# Substitutions in a minibinder against the toxin RelE

The target is the addiction module toxin RelE from Gammaproteobacteria.

Target sequence: MKRNKVKLIAYAKIAFYIDEKNKDEILNFLKEKGKEKLQNILLRIKEKTATRNVYSSENYNDDIENVTAIKFKGKVFNNARIYCKDYYDNKLRIIVLSELLISKKQTKLTHKERNLINKVNDYDY

Starting binder: MRKIKLTDVFANKSSLKKGETVIAFLFFFQINNRLAILPMTFKTKAEGERFARRLRRKLKRLSQ

Modelled complex:
């Protein structure tokens, strides 16, 4: 049963998942417009070539740990973000696409964005 | 019983390095109630499609 799962893990030092409760919202965003950009960003994360303009920490205070954002910059994407939990389970890096921010209109961190980051910080996978 | 299904495959050209073009695949797996994503690159689309076919056959055998 698990032999192919072990093979897939051995192909990647990083495992990517989508939050089960929020998966429909995230998958709809990907089907509509985000899939190609996500593909590029995940490959860059895997190859350790992602820059802060596509993937960065969202730890805005000392109480937030292991929260990051995948950034879909540009008018086409309405500057959408996917907030992620990015942590290690032993030697395996795990990145869970946890919450979608469908549109970001301001450069400053808003109350809505802080709430999403706090939620992701509290998620336990 | 644990189920693993390849639920979606997305392929596109990608330029990961200057002057180098690869075919990027994004594989989506349903593992019981979790959704996993595996990004991979191949030199050609045919290589990625062959990999996807072999993977689907393996997963089908494991689900018997």
């Amino acid at each position: 049963m698990k032999r192919n799962k072990v093979k897939l893990i051995a192909y990647a030092k990083i495992a990517f998942y989508i939050d089960e409760k929020n998966k429909d919202e995230i998958l709809n965003f990907l089907k509509e417009k985000g899939k190609e950009k996500l593909q590029n960003i995940l490959l860059r994360i895997k190859e350790k070539t992602a820059t802060r303009n596509v993937y960065s920490s969202e730890n805005y205070n000392d109480d937030i740990e292991n929260v990051t954002a995948i950034k879909f910059k540009g008018k086409v994407f309405n500057n959408a973000r996917i907030y992620c939990k990015d942590y290690y389970d032993n030697k395996l890096r795990i990145i869970v696409l946890s919450e979608l921010l469908i549109s970001k209109k301001q450069t400053k961190l808003t109350h809505k964005e802080r709430n999403l980051i706090n939620k992701v910080n509290d998620y336990d996978y | 019983m644990r189920k693993i299904k390849l639920t979606d495959v997305f392929a596109n050209k990608s330029s990961l390095k200057k002057g180098e073009t690869v075919i990027a695949f994004l594989f989506f797996f349903q593992i019981n109630n979790r959704l996993a994503i595996l990004p991979m690159t191949f030199k050609t689309k045919a290589e990625g499609e062959r990999f996807a076919r072999r993977l689907r056959r393996k997963l089908k055998r494991l689900s018997q």

Every complex described here is a computed model, and every binding outcome is a prediction rather than a measurement.

## Round 1: D8H

With D8H, the binder is predicted to bind the target less readily. Asp8, on the binder's first strand, forms a salt bridge with target Lys35, and the histidine variant cannot be placed reliably. A mostly neutral imidazole is probably a poor substitute for that carboxylate. The starting design remains the incumbent.

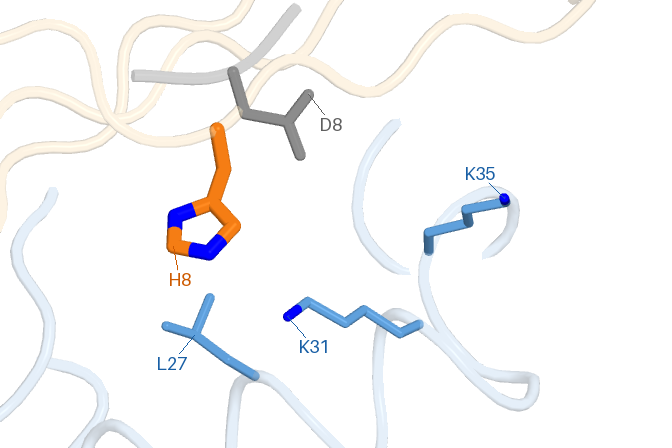
D8H near target Leu27, Lys31 and Lys35, with the old side chain gray, the new one orange and target residues blue. In every panel, a dashed line is a polar contact in that particular model; the text goes by what most predictions agree on, which may be fewer bonds.

## Round 2: Q30A+I37Y

Computationally, the binder carrying Q30A+I37Y compares very unfavorably with the incumbent. Binder Gln30 only grazes target Glu20 and Lys23, whereas Ile37, on the third strand, pairs its backbone with target Phe16 and rests against Ile18 and Leu42. No convincing complex emerges. I suspect the bulky tyrosine, though the two substitutions are not separated.

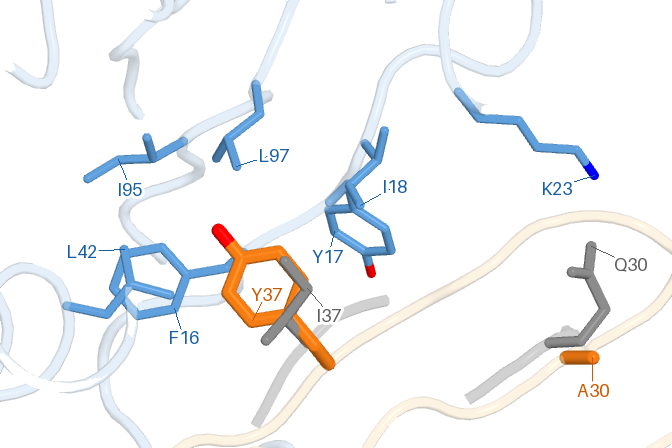
I37Y and Q30A laid onto the incumbent's pose, near target Phe16, Ile18, Lys23 and Leu42.

## Round 3: L35F+L38F+F51Q

With L35F+L38F+F51Q, affinity is expected to decrease. Binder Leu35 shares a backbone hydrogen bond with target Ile18 and contacts both Ile18 and Leu27. Binder Leu38 skims target Ala12, and the helical Phe51 has no consistent partner on RelE. The variant's placement is uncertain, which could reflect either interface crowding or a disturbed binder fold.

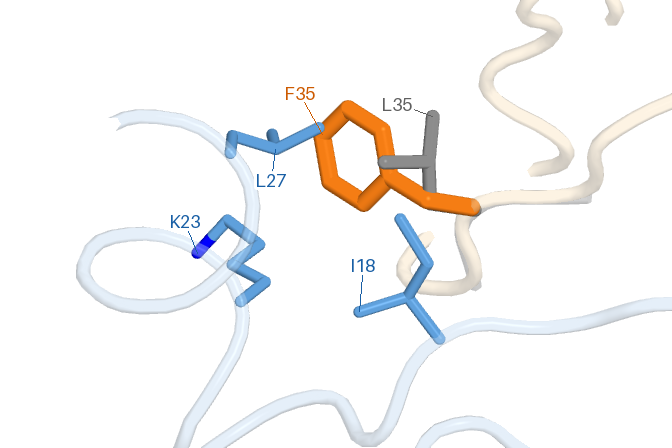
L35F beside target Ile18, Lys23 and Leu27.

## Round 4: R2F+F10D

The prediction for R2F+F10D is a setback. Binder Arg2 touches target Met1, close to the like charge of Lys5, while binder Phe10 lies across Lys35, Glu36 and Gln39 of a target helix. The variant finds no dependable orientation. Aspartate would remove that broad surface and put a negative charge near Glu36, plausibly outweighing any relief from losing the arginine.

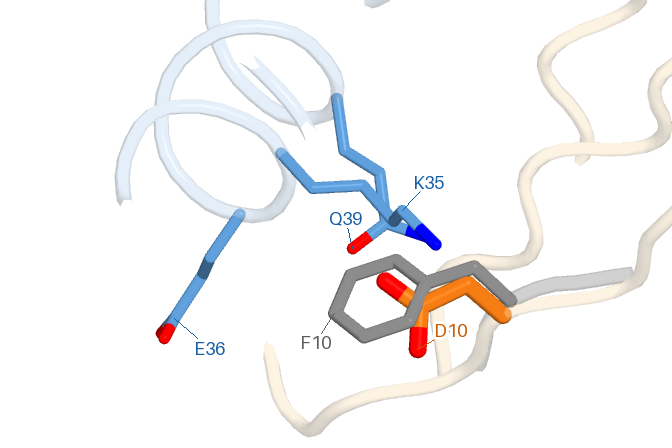
F10D beside target Lys35, Glu36 and Gln39.

## Round 5: I4L

Given I4L, the binder is predicted to bind more readily. Neither isoleucine nor leucine at this first-strand position makes a lasting contact with the target, so the contacts do not explain the gain. Leu4 is carried forward in the new incumbent.

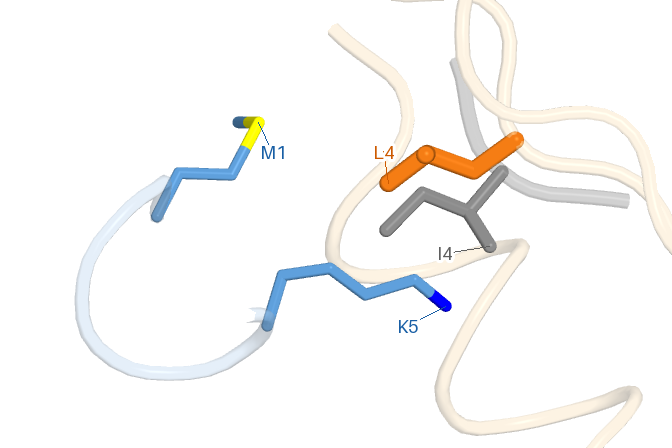
I4L with target Met1 and Lys5.

## Round 6: L59W

In the calculation, the L59W binder compares unfavorably with the incumbent. Position 59, on the binder's helix, stays out of steady contact with RelE as either residue. Elsewhere, binder Phe29 picks up target Leu8, but nothing in the contacts accounts for the loss.

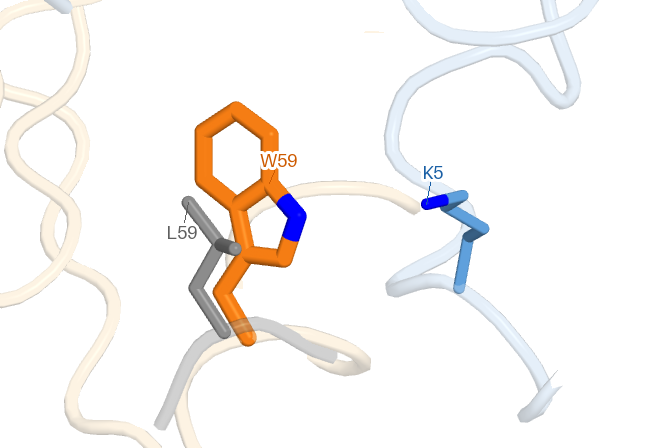
L59W with target Lys5.

## Round 7: F28L

After F28L, affinity is expected to fall sharply. Phe28, on the binder's second strand, sits against a hydrophobic patch formed by target Ile18, Leu27 and Leu30, and with leucine the complex is no longer well defined. Hydrophobicity alone seems insufficient here: the patch probably needs the reach and flat face of the ring.

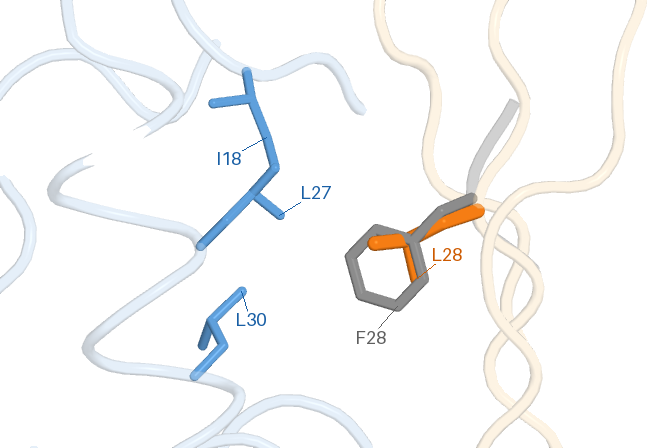
F28L beside target Ile18, Leu27 and Leu30.

## Round 8: D8N+R34M+Q64K

D8N+R34M+Q64K amounts to a large predicted setback. Binder Asn8 gives up the salt bridge to target Lys35 and only brushes Leu27 and Lys31. Binder Met34 keeps the arginine's contact with target Tyr17, and position 64 stays unengaged.

Nearby, binder Phe10 loses its packing against target Glu36 and Gln39, and binder Asn12 its hydrogen bond to Glu36. New contacts from binder Leu26 and Ile37 to target Leu38 and Phe16, respectively, do not compensate. Given round 1, the lost carboxylate is the likeliest cause, though it is not isolated here.

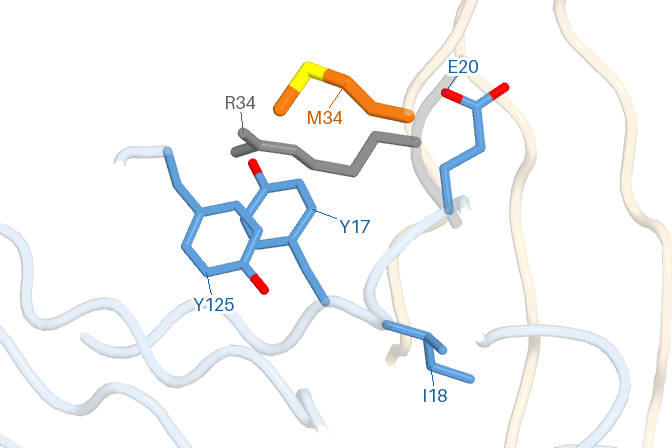
R34M with target Tyr17, Ile18, Glu20 and Tyr125.

## Round 9: F10Y+A36P+M40E

With F10Y+A36P+M40E, the modelled binder engages the target more readily. Binder Tyr10 keeps the phenylalanine's contacts, and Pro36 leans on target Tyr17 as alanine does. The clearest difference is on the third strand, where Met40 hardly reaches target Leu43 and Lys46 but Glu40 forms a salt bridge with Lys46.

Binder Leu26 also gains target Leu38, and binder Leu35 trades target Leu27 for Glu20 and Lys23. The charge pair is an attractive explanation, but this round alone cannot assign credit. All three substitutions are carried forward.

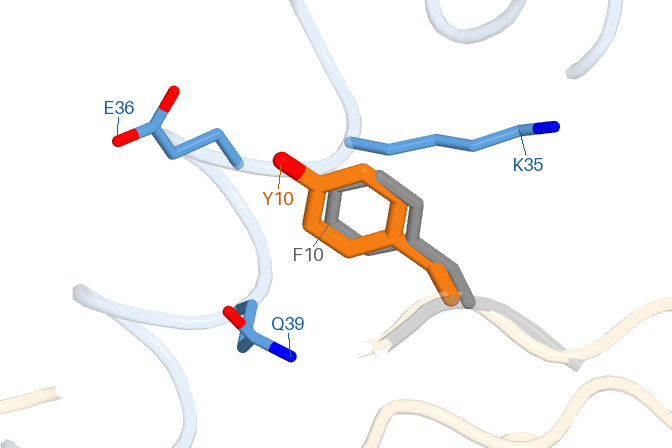
F10Y beside target Lys35, Glu36 and Gln39.

## Round 10: E40M

Computationally, the reversion E40M fares far worse than the incumbent. The salt bridge to target Lys46 is gone, and no trustworthy complex is obtained. This isolates binder position 40 and suggests that a negative charge opposite that lysine matters a great deal.

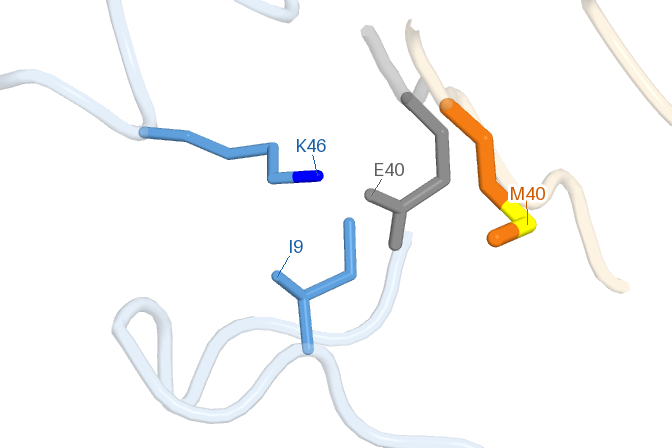
E40M with target Ile9 and Lys46.

## Round 11: Y10F

With Y10F, predicted affinity drops steeply. Binder Tyr10 covers target Lys35, Glu36 and Gln39, and the variant has no reliable placement. The contacts do not explain this: the hydrogen bond to Gln39 involves the backbone, and phenylalanine makes the same contacts in earlier designs. Tyr10 stays in the incumbent.

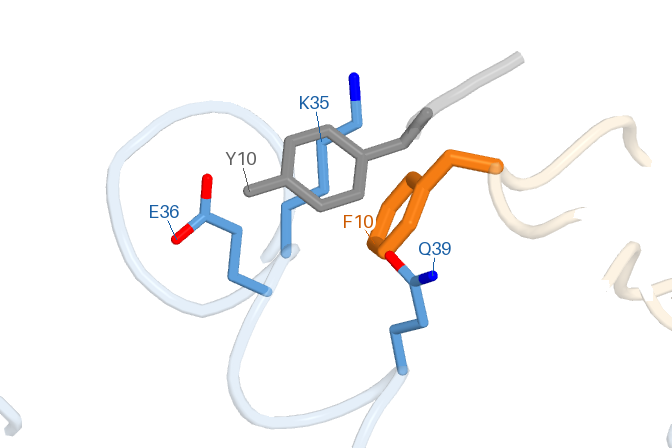
Y10F beside target Lys35, Glu36 and Gln39.

## Round 12: R34D

The computed verdict on R34D is a large setback. Binder Arg34, in a loop, has no persistent target contact in the incumbent, yet the aspartate variant fails to settle on RelE. With no lost contact to point to, I can only guess that reversing the charge upsets the local electrostatics or the loop's shape.

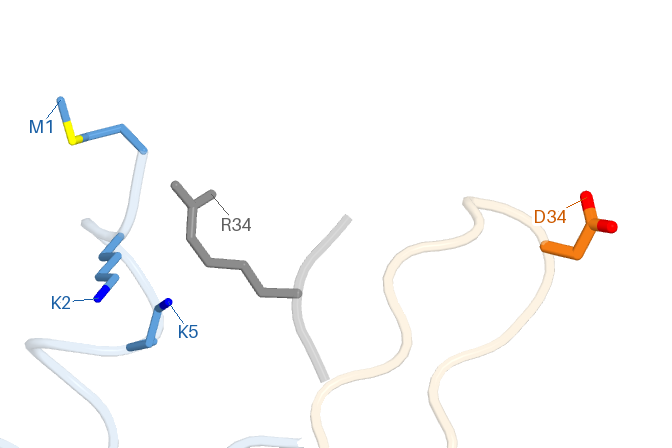
R34D laid onto the incumbent's pose, with target Met1, Lys2 and Lys5.

## Round 13: A24I+F28D+I31M

Carrying A24I+F28D+I31M, the binder is predicted to bind far less readily. All three lie on its second strand. Ala24 sits against target Gln39 and makes a backbone hydrogen bond to it, Phe28 contacts target Ile18, Leu27, Leu30 and Lys35, and Ile31 has no regular partner. The resulting complex is poorly defined. A carboxylate on the hydrophobic patch is the obvious suspect, although crowding at position 24 may contribute.

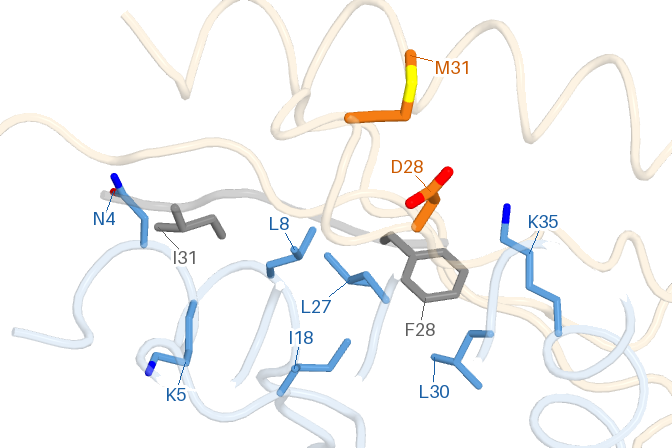
F28D and I31M laid onto the incumbent's pose, with target residues including Leu8, Ile18, Leu27 and Leu30.

## Round 14: P36A+E40M

As modelled, P36A+E40M compares very poorly with the incumbent. Binder Ala36 still meets target Tyr17, but Met40 exchanges the salt bridge for glancing contact with target Leu43 and Lys46. Binder Leu26, Phe28 and Leu35 lose target Leu38, Ile18 and Glu20, respectively, while Leu35 regains Leu27. Since E40M alone is already very costly, this says little about the proline.

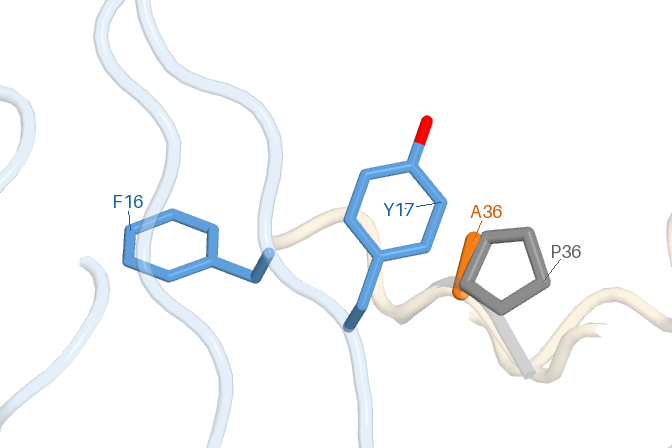
P36A beside target Phe16 and Tyr17.

## Round 15: Y10F+S15K

With Y10F+S15K, affinity is expected to decrease greatly. Binder Tyr10 lies along the target helix, while Ser15, in a loop, has no stable contact. The variant cannot be positioned with confidence, as with Y10F alone, so the lysine evidently offers no rescue.

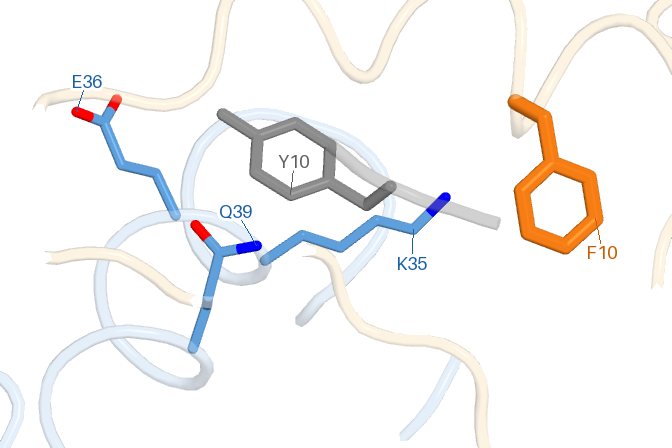
Y10F laid onto the incumbent's pose, beside target Lys35, Glu36 and Gln39.

## Round 16: L4F+R34G+L35Y

L4F+R34G+L35Y comes out as a predicted setback. Binder position 4 remains unengaged, and Gly34 just grazes target Glu20. Binder Tyr35 retains the backbone bond to target Ile18 and the packing against Ile18 and Lys23, but swaps Glu20 for Leu27. Binder Asn12 even gains packing with target Glu36, and binder Ser14 a hydrogen bond to target Asn40. The contacts reveal no clear culprit.

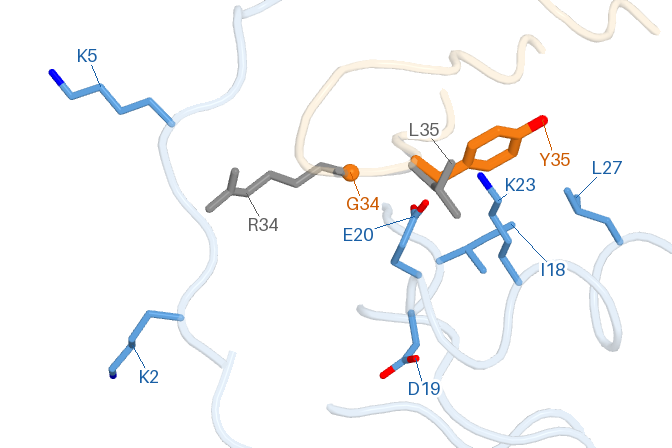
L35Y and R34G near target Ile18, Glu20, Lys23 and Leu27.

## Round 17: Y10F+S14T

With Y10F+S14T, the binder is predicted to bind more readily. Binder Phe10 preserves the tyrosine's contacts. At the end of the first strand, Thr14 hydrogen-bonds to target Asn40, where the incumbent's serine has no steady partner. Binder Ser15 adds a backbone hydrogen bond to Asn40, and binder Asn12 settles against target Glu36.

Y10F alone is very costly on this same incumbent, so the rescue belongs to S14T. Threonine's branched side chain favors strand geometry and may hold this segment in position. Both substitutions are carried forward.

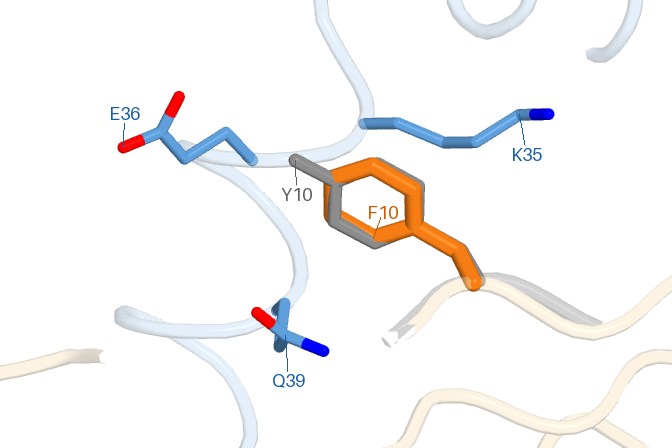
Y10F with target Lys35, Glu36 and Gln39.

## Round 18: P36I+I37F+E40Y

Computationally, P36I+I37F+E40Y falls far short of the incumbent. Binder Ile36 keeps target Tyr17. Binder Phe37 retains the backbone bond and the isoleucine's contacts with target Phe16, Ile18, Leu42 and Leu97, adding Tyr17. Binder Tyr40, however, loses the salt bridge and only skims target Leu8, Leu43 and Lys46.

The whole binder shifts. Its Leu35 and Leu38 gain target Leu27 and Ala15, but its Asp8 parts from Lys35 and its Phe28 from Ile18 and Leu27. The added packing seems a poor trade for those anchors.

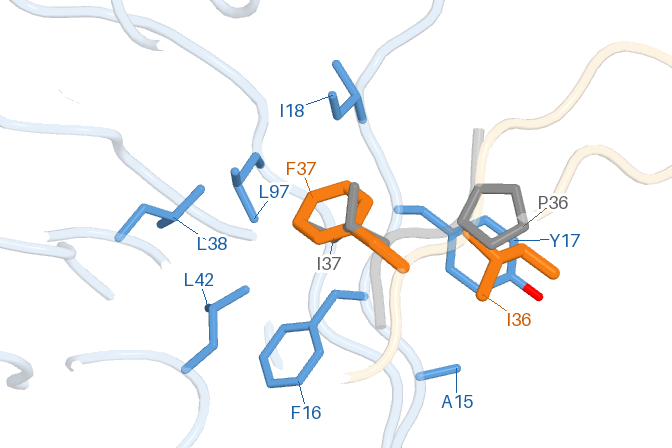
I37F and P36I near target Phe16, Tyr17, Ile18, Leu42 and Leu97.

## Round 19: L26F+I37Y

After L26F+I37Y, affinity is expected to fall a long way. Binder Leu26 rests on target Gln39, and binder Ile37 nestles among target Phe16, Ile18, Leu42 and Leu97. With both enlarged, no credible arrangement is found. Every variant with an aromatic at 37 does badly, which suggests limited room, although each carries other substitutions.

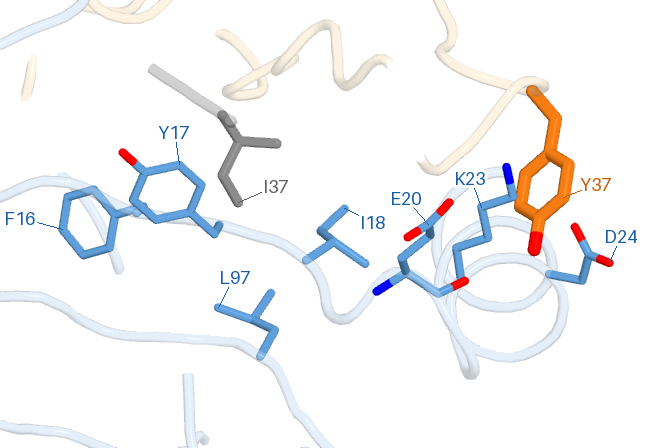
I37Y laid onto the incumbent's pose, near target Phe16, Tyr17, Ile18 and Leu97.

## What RelE wants from a binder

The best design is the round 17 incumbent, which differs from the start by I4L+S14T+A36P+M40E and is predicted to bind far better.

Final binder: MRKLKLTDVFANKTSLKKGETVIAFLFFFQINNRLPILPETFKTKAEGERFARRLRRKLKRLSQ

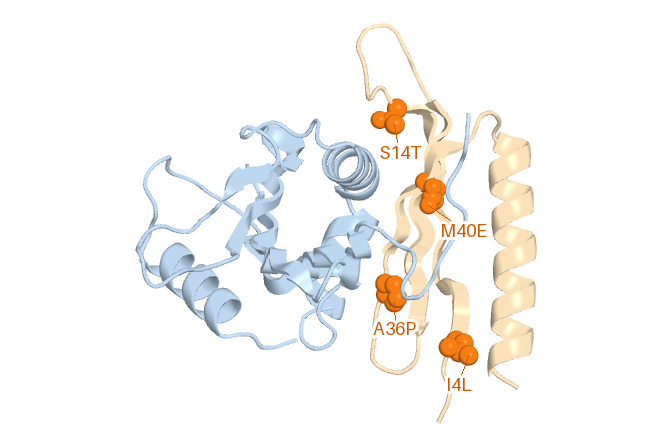
The final complex, with the target pale blue, the binder pale orange and the side chains that differ from the start as orange spheres.

The predictions favor a hydrophobic center flanked by two acidic side chains. Binder Phe28 covers target Ile18, Leu27 and Leu30, where leucine is not enough. Binder Leu35 and Ile37 pair their backbones with the target strand at Ile18 and Phe16 and offer it aliphatic side chains, while binder Pro39 lies against target Phe16, Leu42 and Leu43. The binder's Asp8 and Glu40 answer target Lys35 and Lys46.

Along the target helix, the models favor an aromatic ring at binder position 10 and a threonine at 14 to hydrogen-bond with target Asn40. The choice of ring depends on context: with Pro36 and Glu40 in place, tyrosine does much better alongside Ser14, yet phenylalanine serves well with Thr14. Leucine is favored at binder position 4, for reasons the interface does not show.

The predictions argue against neutralizing either acid, shrinking Phe28, or placing aspartate at binder position 34 or tryptophan at 59. On the weaker evidence of combined substitutions, they also disfavor aromatic bulk at binder positions 35 and 37.